Side-chain swaps in a minibinder for a bacterial radical SAM protein

The starting design is a 65-residue minibinder that lays its helix against a helix of a bacterial radical SAM protein and pairs its first strand with a target strand. Every structure and outcome here is computed, and none comes from a binding measurement.

Target: MDTLTINWHITEACNFQCKYCFAKWTRHDQKEILHMPSKVGLLLEEISQLPSLLDFKVLRLNLVGGEIFLYPKPLLHILQEAKARNMHLSAITNGSLLNQCLNELIATYFETIGFSVDSLNATTNTAIGRGVKRKAMDIAQIKADISSIRACNPQIQLKINNGKFLKCSPLSIEVWQSTIKNFKHF

Starting design: MTEDEVVAASLRPFRQRIVAGIKELRRQGYQILDVDIRAREADLGGDMIEVLLKAKINAEPAPPQ

The two are predicted to dock like this:
């Protein structure tokens, strides 16, 4: 592989149903470094040196977490610092906070963005009447955001990430599943 | 030292650990898929960064455990 992928979990905070996993999200005030621009720059500088040290040609920075669009100003700073260091950018989002400003930001900075959406799971829509309408609105809004993003950047890669796999003609869909062998830091 | 210099010094072992860990996994025949990182201000003074990392490898999956 010529690409080193770094998945940076920039925040544990989320605006979505994940708030029922309460203890995990109550720690977003533990001063995650996304709010500390100088520390962001120093971390990204260290990460940027990894490809050459490990014989990778390209570094991709994949921004994940709870929901990365909760903090647009910190996010923009991260994107600017990463682009300054020639990092290829991707992200995973639930899509719920997107608007025209964020769609333009996505089109400007990201080469790939994945949508983590249960609303594309059509097998549950009849059992959840009002949820069907809410899921249908979420799907329609996501499609509108996707169209807006593609209008600004036709080259962007769009993925659907959930427990189900979807194939769309204009999208590159990757099945991502790993068996994890971890080592502890420090 | 300035705050930036303290933070830079705290990150130096991080880079060394990632490089050593990935090289050892490759020596064992594993392919590295990606590396997960979390970073926060360290509790011990706010001038240091704590980094948690995990390397994901493409070992052929065993049957479900």
């Amino acid at each position: 592989m010529d690409t080193l992928t770094i998945n940076w979990h920039i925040t544990e905070a989320c605006n979505f149903q994940c708030k029922y996993c309460f203890a995990k999200w109550t720690r977003h005030d533990q001063k995650e470094i996304l709010h500390m621009p100088s520390k962001v720059g120093l971390l990204l500088e260290e990460i940027s040196q990894l490809p050459s040290l490990l014989d990778f040609k390209v570094l991709r920075l994949n921004l994940v977490g709870g929901e990365i669009f909760l903090y647009p100003k910190p996010l923009l700073h991260i994107l600017q610092e990463a682009k300054a260091r020639n990092m290829h950018l991707s992200a995973i989002t639930n899509g719920s906070l997107l608007n025209q400003c964020l769609n333009e930001l996505i089109a400007t900075y990201f080469e790939t963005i994945g949508f983590s959406v249960d609303s594309l799971n059509a097998t549950t829509n009849t059992a959840i009447g009002r949820g069907v309408k809410r899921k249908a609105m979420d799907i329609a809004q996501i499609k509108a955001d996707i169209s807006s993003i593609r209008a600004c950047n036709p080259q962007i890669q769009l993925k659907i990430n959930n427990g189900k796999f979807l194939k769309c003609s204009p999208l590159s869909i990757e099945v991502w599943q790993s068996t994890i062998k971890n080592f502890k830091h420090f | 030292m300035t705050e930036d210099e303290v933070v830079a010094a705290s990150l130096r072992p991080f880079r060394q650990r990632i490089v050593a860990g990935i090289k050892e996994l490759r020596r064992q025949g594993y392919q590295i898929l990606d590396v997960d990182i979390r970073a926060r201000e360290a509790d011990l003074g706010g001038d240091m960064i704590e980094v948690l990392l995990k390397a994901k490898i493409n070992a052929e999956p065993a049957p479900p455990q």

Binder L11, F14, I18 and I22 cover a mostly hydrophobic stripe from target L42 to L54, while binder V35 and I37 make backbone hydrogen bonds with target T5, N7 and H9. Each design below alters the best binder so far, called the template.

After L52T and K54S, at second-strand positions with no lasting target contact, does the binder bind more or less avidly? Apparently neither; predicted binding looks unchanged, and the template stays. The pose shifts, but neither new residue engages the target, which may explain the indifference.

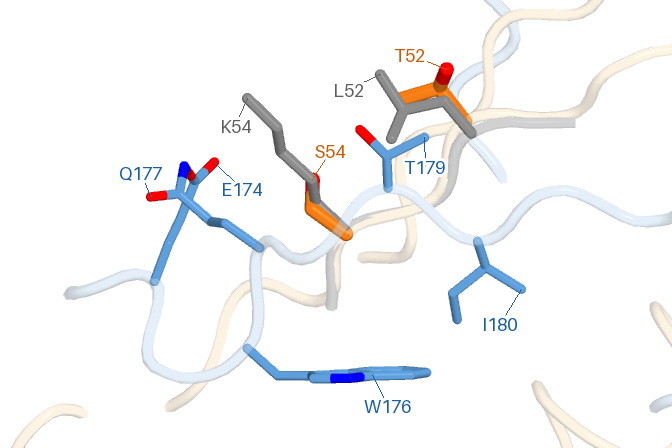
L52T and K54S near target E174, W176 and Q177, with the old binder laid onto the new pose, old side chains gray, new ones orange and target residues blue. Dashes in these pictures mark polar contacts in a single prediction; the description keeps to bonds found in a majority of the models.

Would V35E and R38P hurt the grip, given that the valine touches target I6 and the arginine meets target H9 and E12? Yes, predicted binding weakens greatly, and both are dropped. No reliable pose emerges. Proline may disrupt strand pairing, and glutamate may bury a charge.

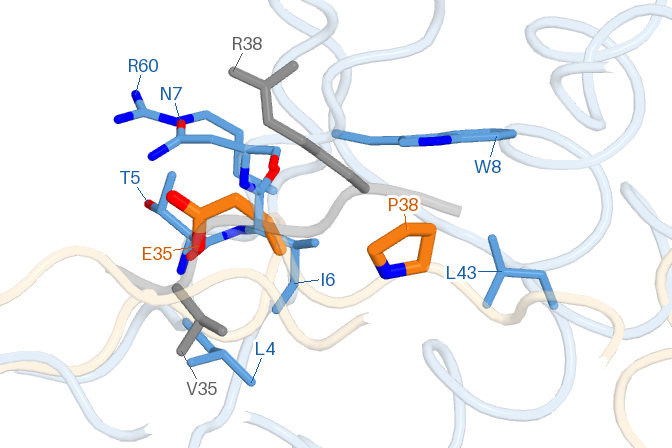
V35E and R38P laid onto the earlier design's pose, near target T5, I6, N7 and W8.

What is the verdict on I18F, R38Y and D47Q, where the helix isoleucine touches target L50, the strand arginine meets H9 and E12, and the loop aspartate grazes K39? Beneficial, by prediction, and this becomes the template. Binder F18 reaches target L4, I6, L50 and L54, and Y38 hydrogen-bonds to target H9 and rests against W25. Binder Q47 has no lasting contact. The rings may cover more surface, though neither is tested alone.

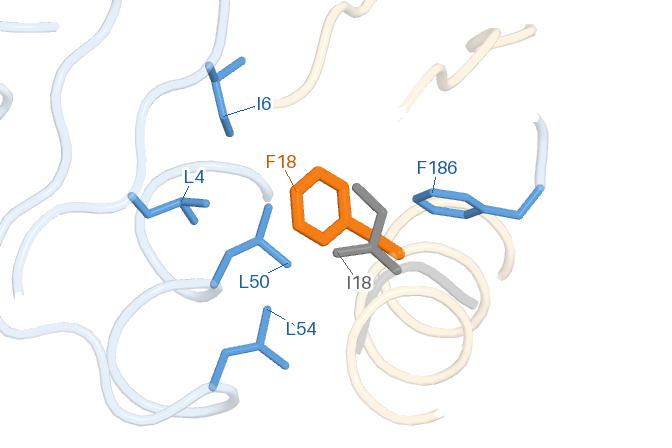
I18F among target L4, I6, L50 and L54.

Binder D36 hydrogen-bonds to target N7 and H9, while A55 in the second strand brushes target F183. After D36G and A55V, is binding more or less avid? Less avid, the prediction suggests, so the template stays. The valine settles against target F183, but the glycine only grazes N7. Lost side-chain hydrogen bonds and a floppier first strand are plausible causes.

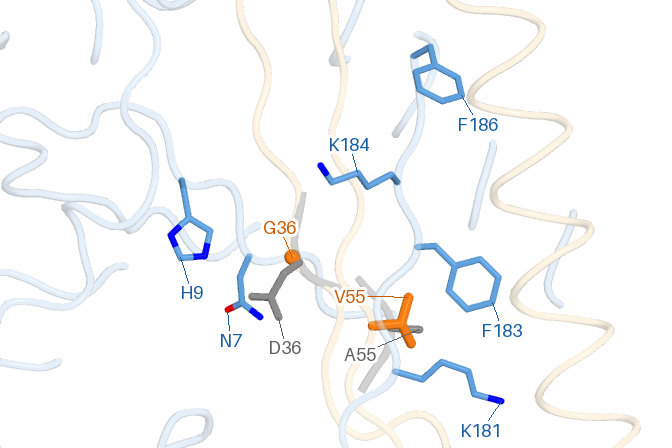
D36G and A55V with target N7, H9 and F183.

Would Y38R and I49D loosen the hold, given that the tyrosine lies against target H9 and W25, and the second-strand isoleucine against I33 and K39? No, modelled binding holds steady, and the template is kept. Binder R38 retains both partners and adds a salt bridge to target E12, while D49 loses contact. Gains and losses may cancel.

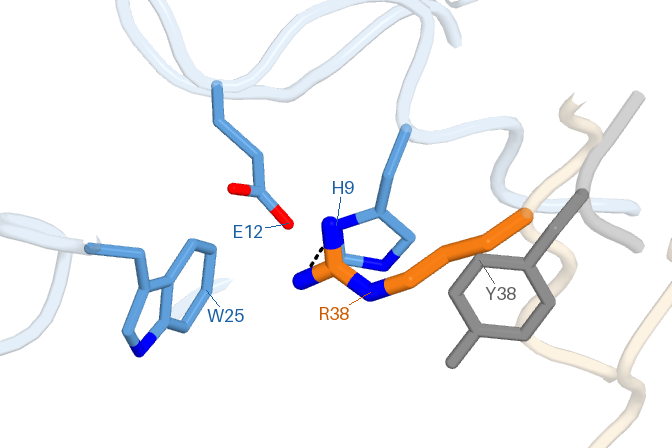
Y38R beside target H9, E12 and W25.

How do the strand swaps R40M and L53K fare, where the arginine touches target W25, T26 and Q30, and the leucine touches F186? They are predicted to be neutral and are not kept. Binder M40 meets target W25 and E32, and K53 pairs its backbone with target Q177. Neither original side chain seems essential here.

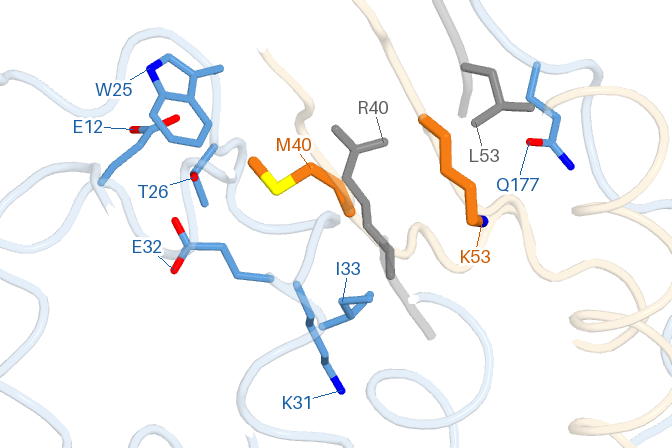
R40M and L53K with target W25, E32 and Q177.

Binder R26 hydrogen-bonds to the backbone of target L54 and touches F56, I37 nestles against target I6 and W8, and A55 skims target F183. After R26I, I37Y and A55N, is binding tighter or looser? Far looser, by prediction, and the template stands. With no dependable pose, the cause is uncertain, though tyrosine may be too bulky where the strands pair.

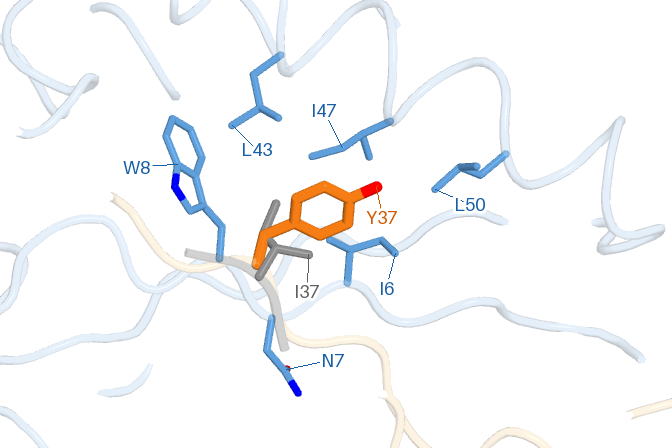
I37Y among target I6, W8, L43 and I47.

Would R40S and I49K hurt the grip, when the arginine lies on target W25, T26 and Q30, and the isoleucine on I33 and K39? No, they are expected to improve it, and this design becomes the template. Binder S40 hydrogen-bonds to target Q30, and K49 pairs its backbone with target K181. The shifted pose also links binder E3 and D4 to target K39 and S38, so the benefit may come from the overall seating.

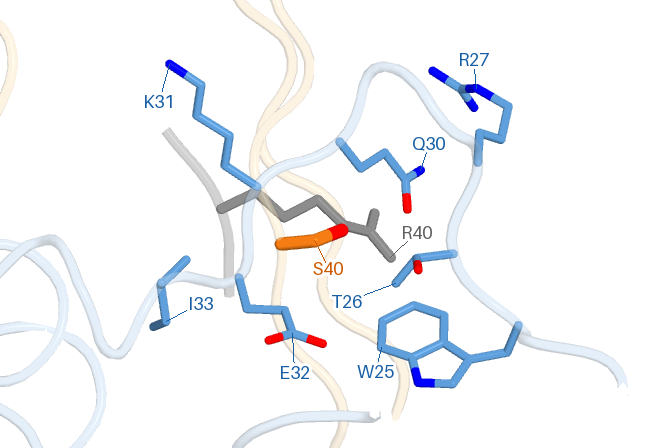
R40S near target W25, T26 and Q30.

Binder R15 forms a salt bridge with target E46, V35 touches target I6, and E50 meets target S178 and I180. What is the verdict on R15K, V35G and E50L? Neutral in the prediction, leaving the template as it is. Lysine preserves the helix's salt bridge and glycine the backbone pairing, which probably limits the cost, although binder L50 loses the glutamate's contacts.

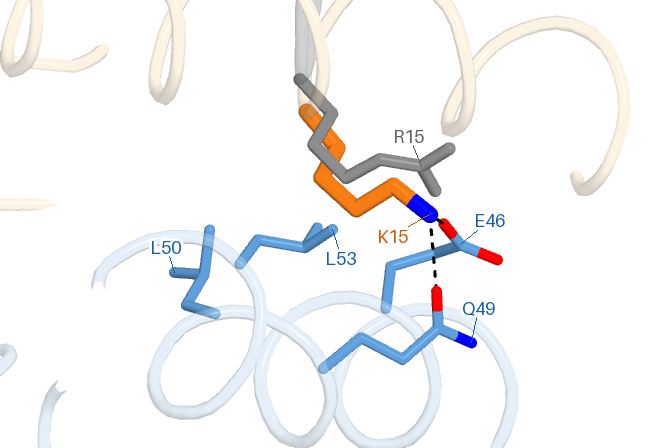
R15K facing target E46, Q49, L50 and L53.

Binder Y38 rests on target H9 and W25, and K49 pairs with target K181. After Y38R and K49I, does the binder hold more or less avidly? Less avidly, as modelled, so neither is kept. Binder R38 gains target E12 but loses W25, and I49 returns to target I33 and K39 without the backbone bond. Since Y38R was tolerated earlier, the altered pose may matter more than the arginine itself.

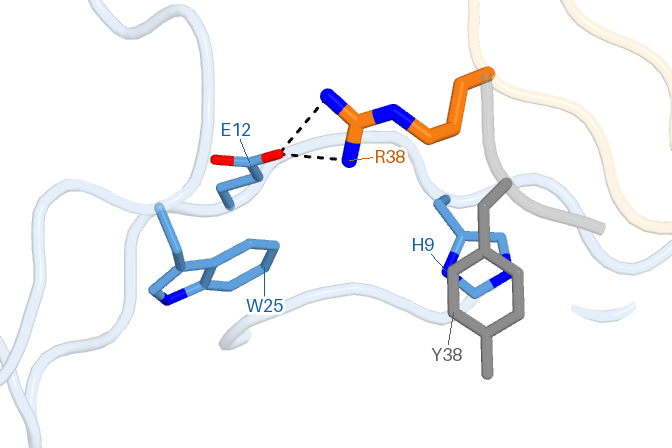
Y38R with target H9, E12 and W25.

Would R26Q, V35I and Q47G weaken the hold, given that the arginine meets target L54 and F56, the valine meets I6, and the loop glutamine brushes the target's tail? No, computed binding stays level, and the template remains. Binder I35 keeps the valine's contacts, while Q26 and G47 touch only lightly. A new hydrogen bond from binder K23 to the backbone of target L53 may compensate.

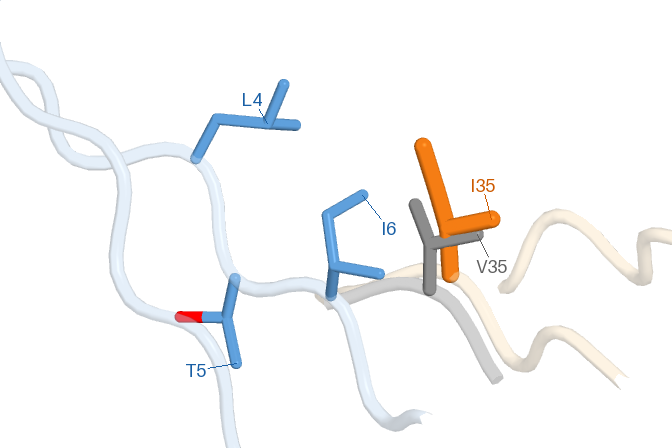
V35I beside target L4, T5 and I6.

What comes of R26K and L53S, where the arginine contacts target L54 and F56, and the leucine touches L43 and pairs with Q177? The predicted effect is detrimental, and both are dropped. Lysine reproduces the arginine's contacts, while serine keeps the backbone bond but loses target L43. Serine may be too short here, since the longer lysine was tolerated at binder position 53.

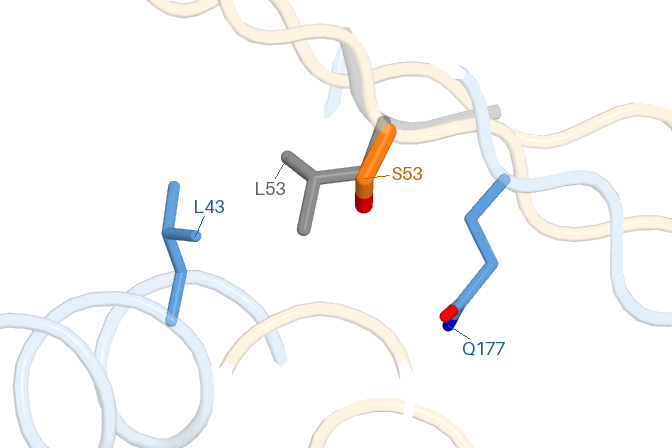
L53S with target L43 and Q177.

Binder E41, in the first strand, pairs with target K31, touches M36 and forms a salt bridge with K39, while binder K49 pairs with target K181. After E41V and K49I, is binding more or less avid? More avid, the prediction indicates, and this is the new template. Binder V41 gives up only the salt bridge, and I49 keeps its backbone bond while adding target F183. Binder M1 also pairs with target K184. K49I featured in a weaker design too, so its value probably depends on its companion swap and the pose.

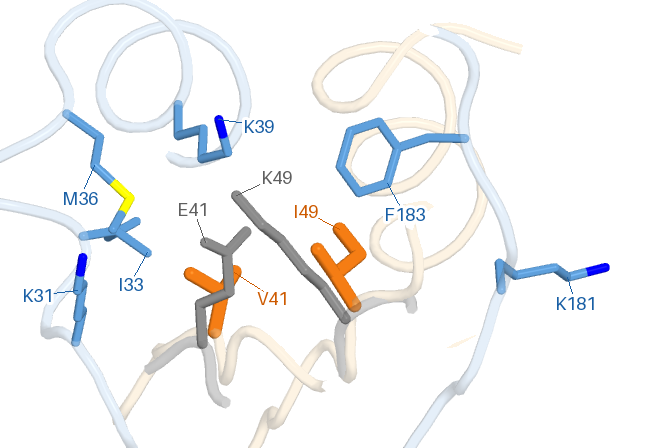
E41V and K49I with target K31, M36, K181 and F183.

Binder S10 and F14 hold the helix against target V175, Q177 and T179, and V41 contacts target K31 and M36. Would S10T, F14H and V41E hurt the grip? Yes, predicted binding falls sharply, so the template stays. Binder E41 keeps the valine's partners, but T10 and H14 lose steady contact as the pose moves. A branched threonine and a more polar ring may unsettle this helix face, though the three swaps cannot be separated.

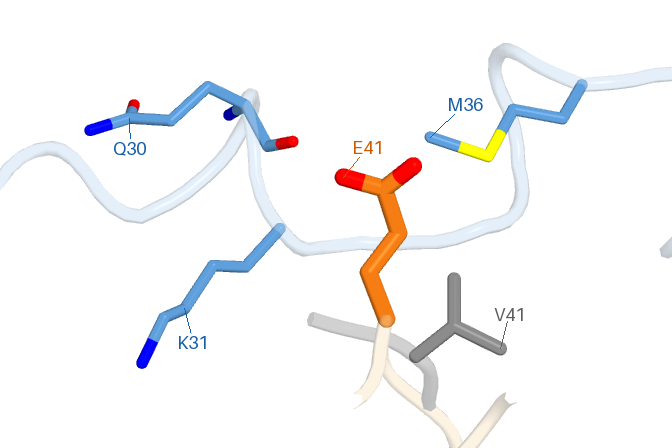
V41E near target Q30, K31 and M36, with the old binder laid onto the new pose.

Binder V35 touches target I6, V51 pairs with target T179, and L52 lies on target Q30 and S178. What is the verdict on V35I, V51L and L52Q? Neutral, as computed, and none is kept. Binder Q52 retains only target Q30, but the two conservative swaps preserve their contacts, probably because strand pairing relies on the backbone.

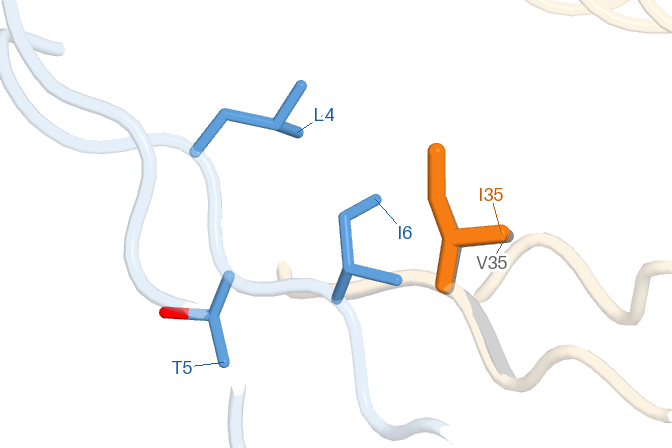
V35I against target L4, T5 and I6.

The best design overall carries I18F, R38Y, R40S, E41V and D47Q, and is predicted to bind far better than the start: MTEDEVVAASLRPFRQRFVAGIKELRRQGYQILDVDIYASVADLGGQMIEVLLKAKINAEPAPPQ

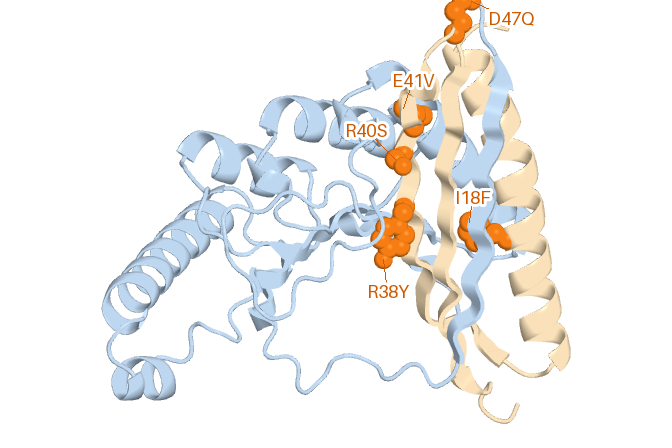
The whole final complex, with the target pale blue, the binder pale orange and side chains that differ from the start as orange spheres.

What does this target want from a binder? The predictions favor a helix that sets hydrophobic residues at 11, 18 and 22 along target L42 to L54, with arginine or lysine at 15 facing target E46. They also favor two paired strands, the first along target T5 to H9 and the second along target L171 to K181.

On the binder's first strand, the preferred pattern is a hydrogen-bonding aspartate at 36, isoleucine at 37, tyrosine at 38 (arginine can serve), serine at 40 and valine at 41, the last together with isoleucine at 49. Serine at 10, phenylalanine at 14 and a long side chain at 53 look worth keeping, while position 35 accepts valine, isoleucine or glycine. Each caution rests on combined swaps, but the predictions disfavor negative charge at 35, glycine at 36, a bulky ring at 37 and proline at 38.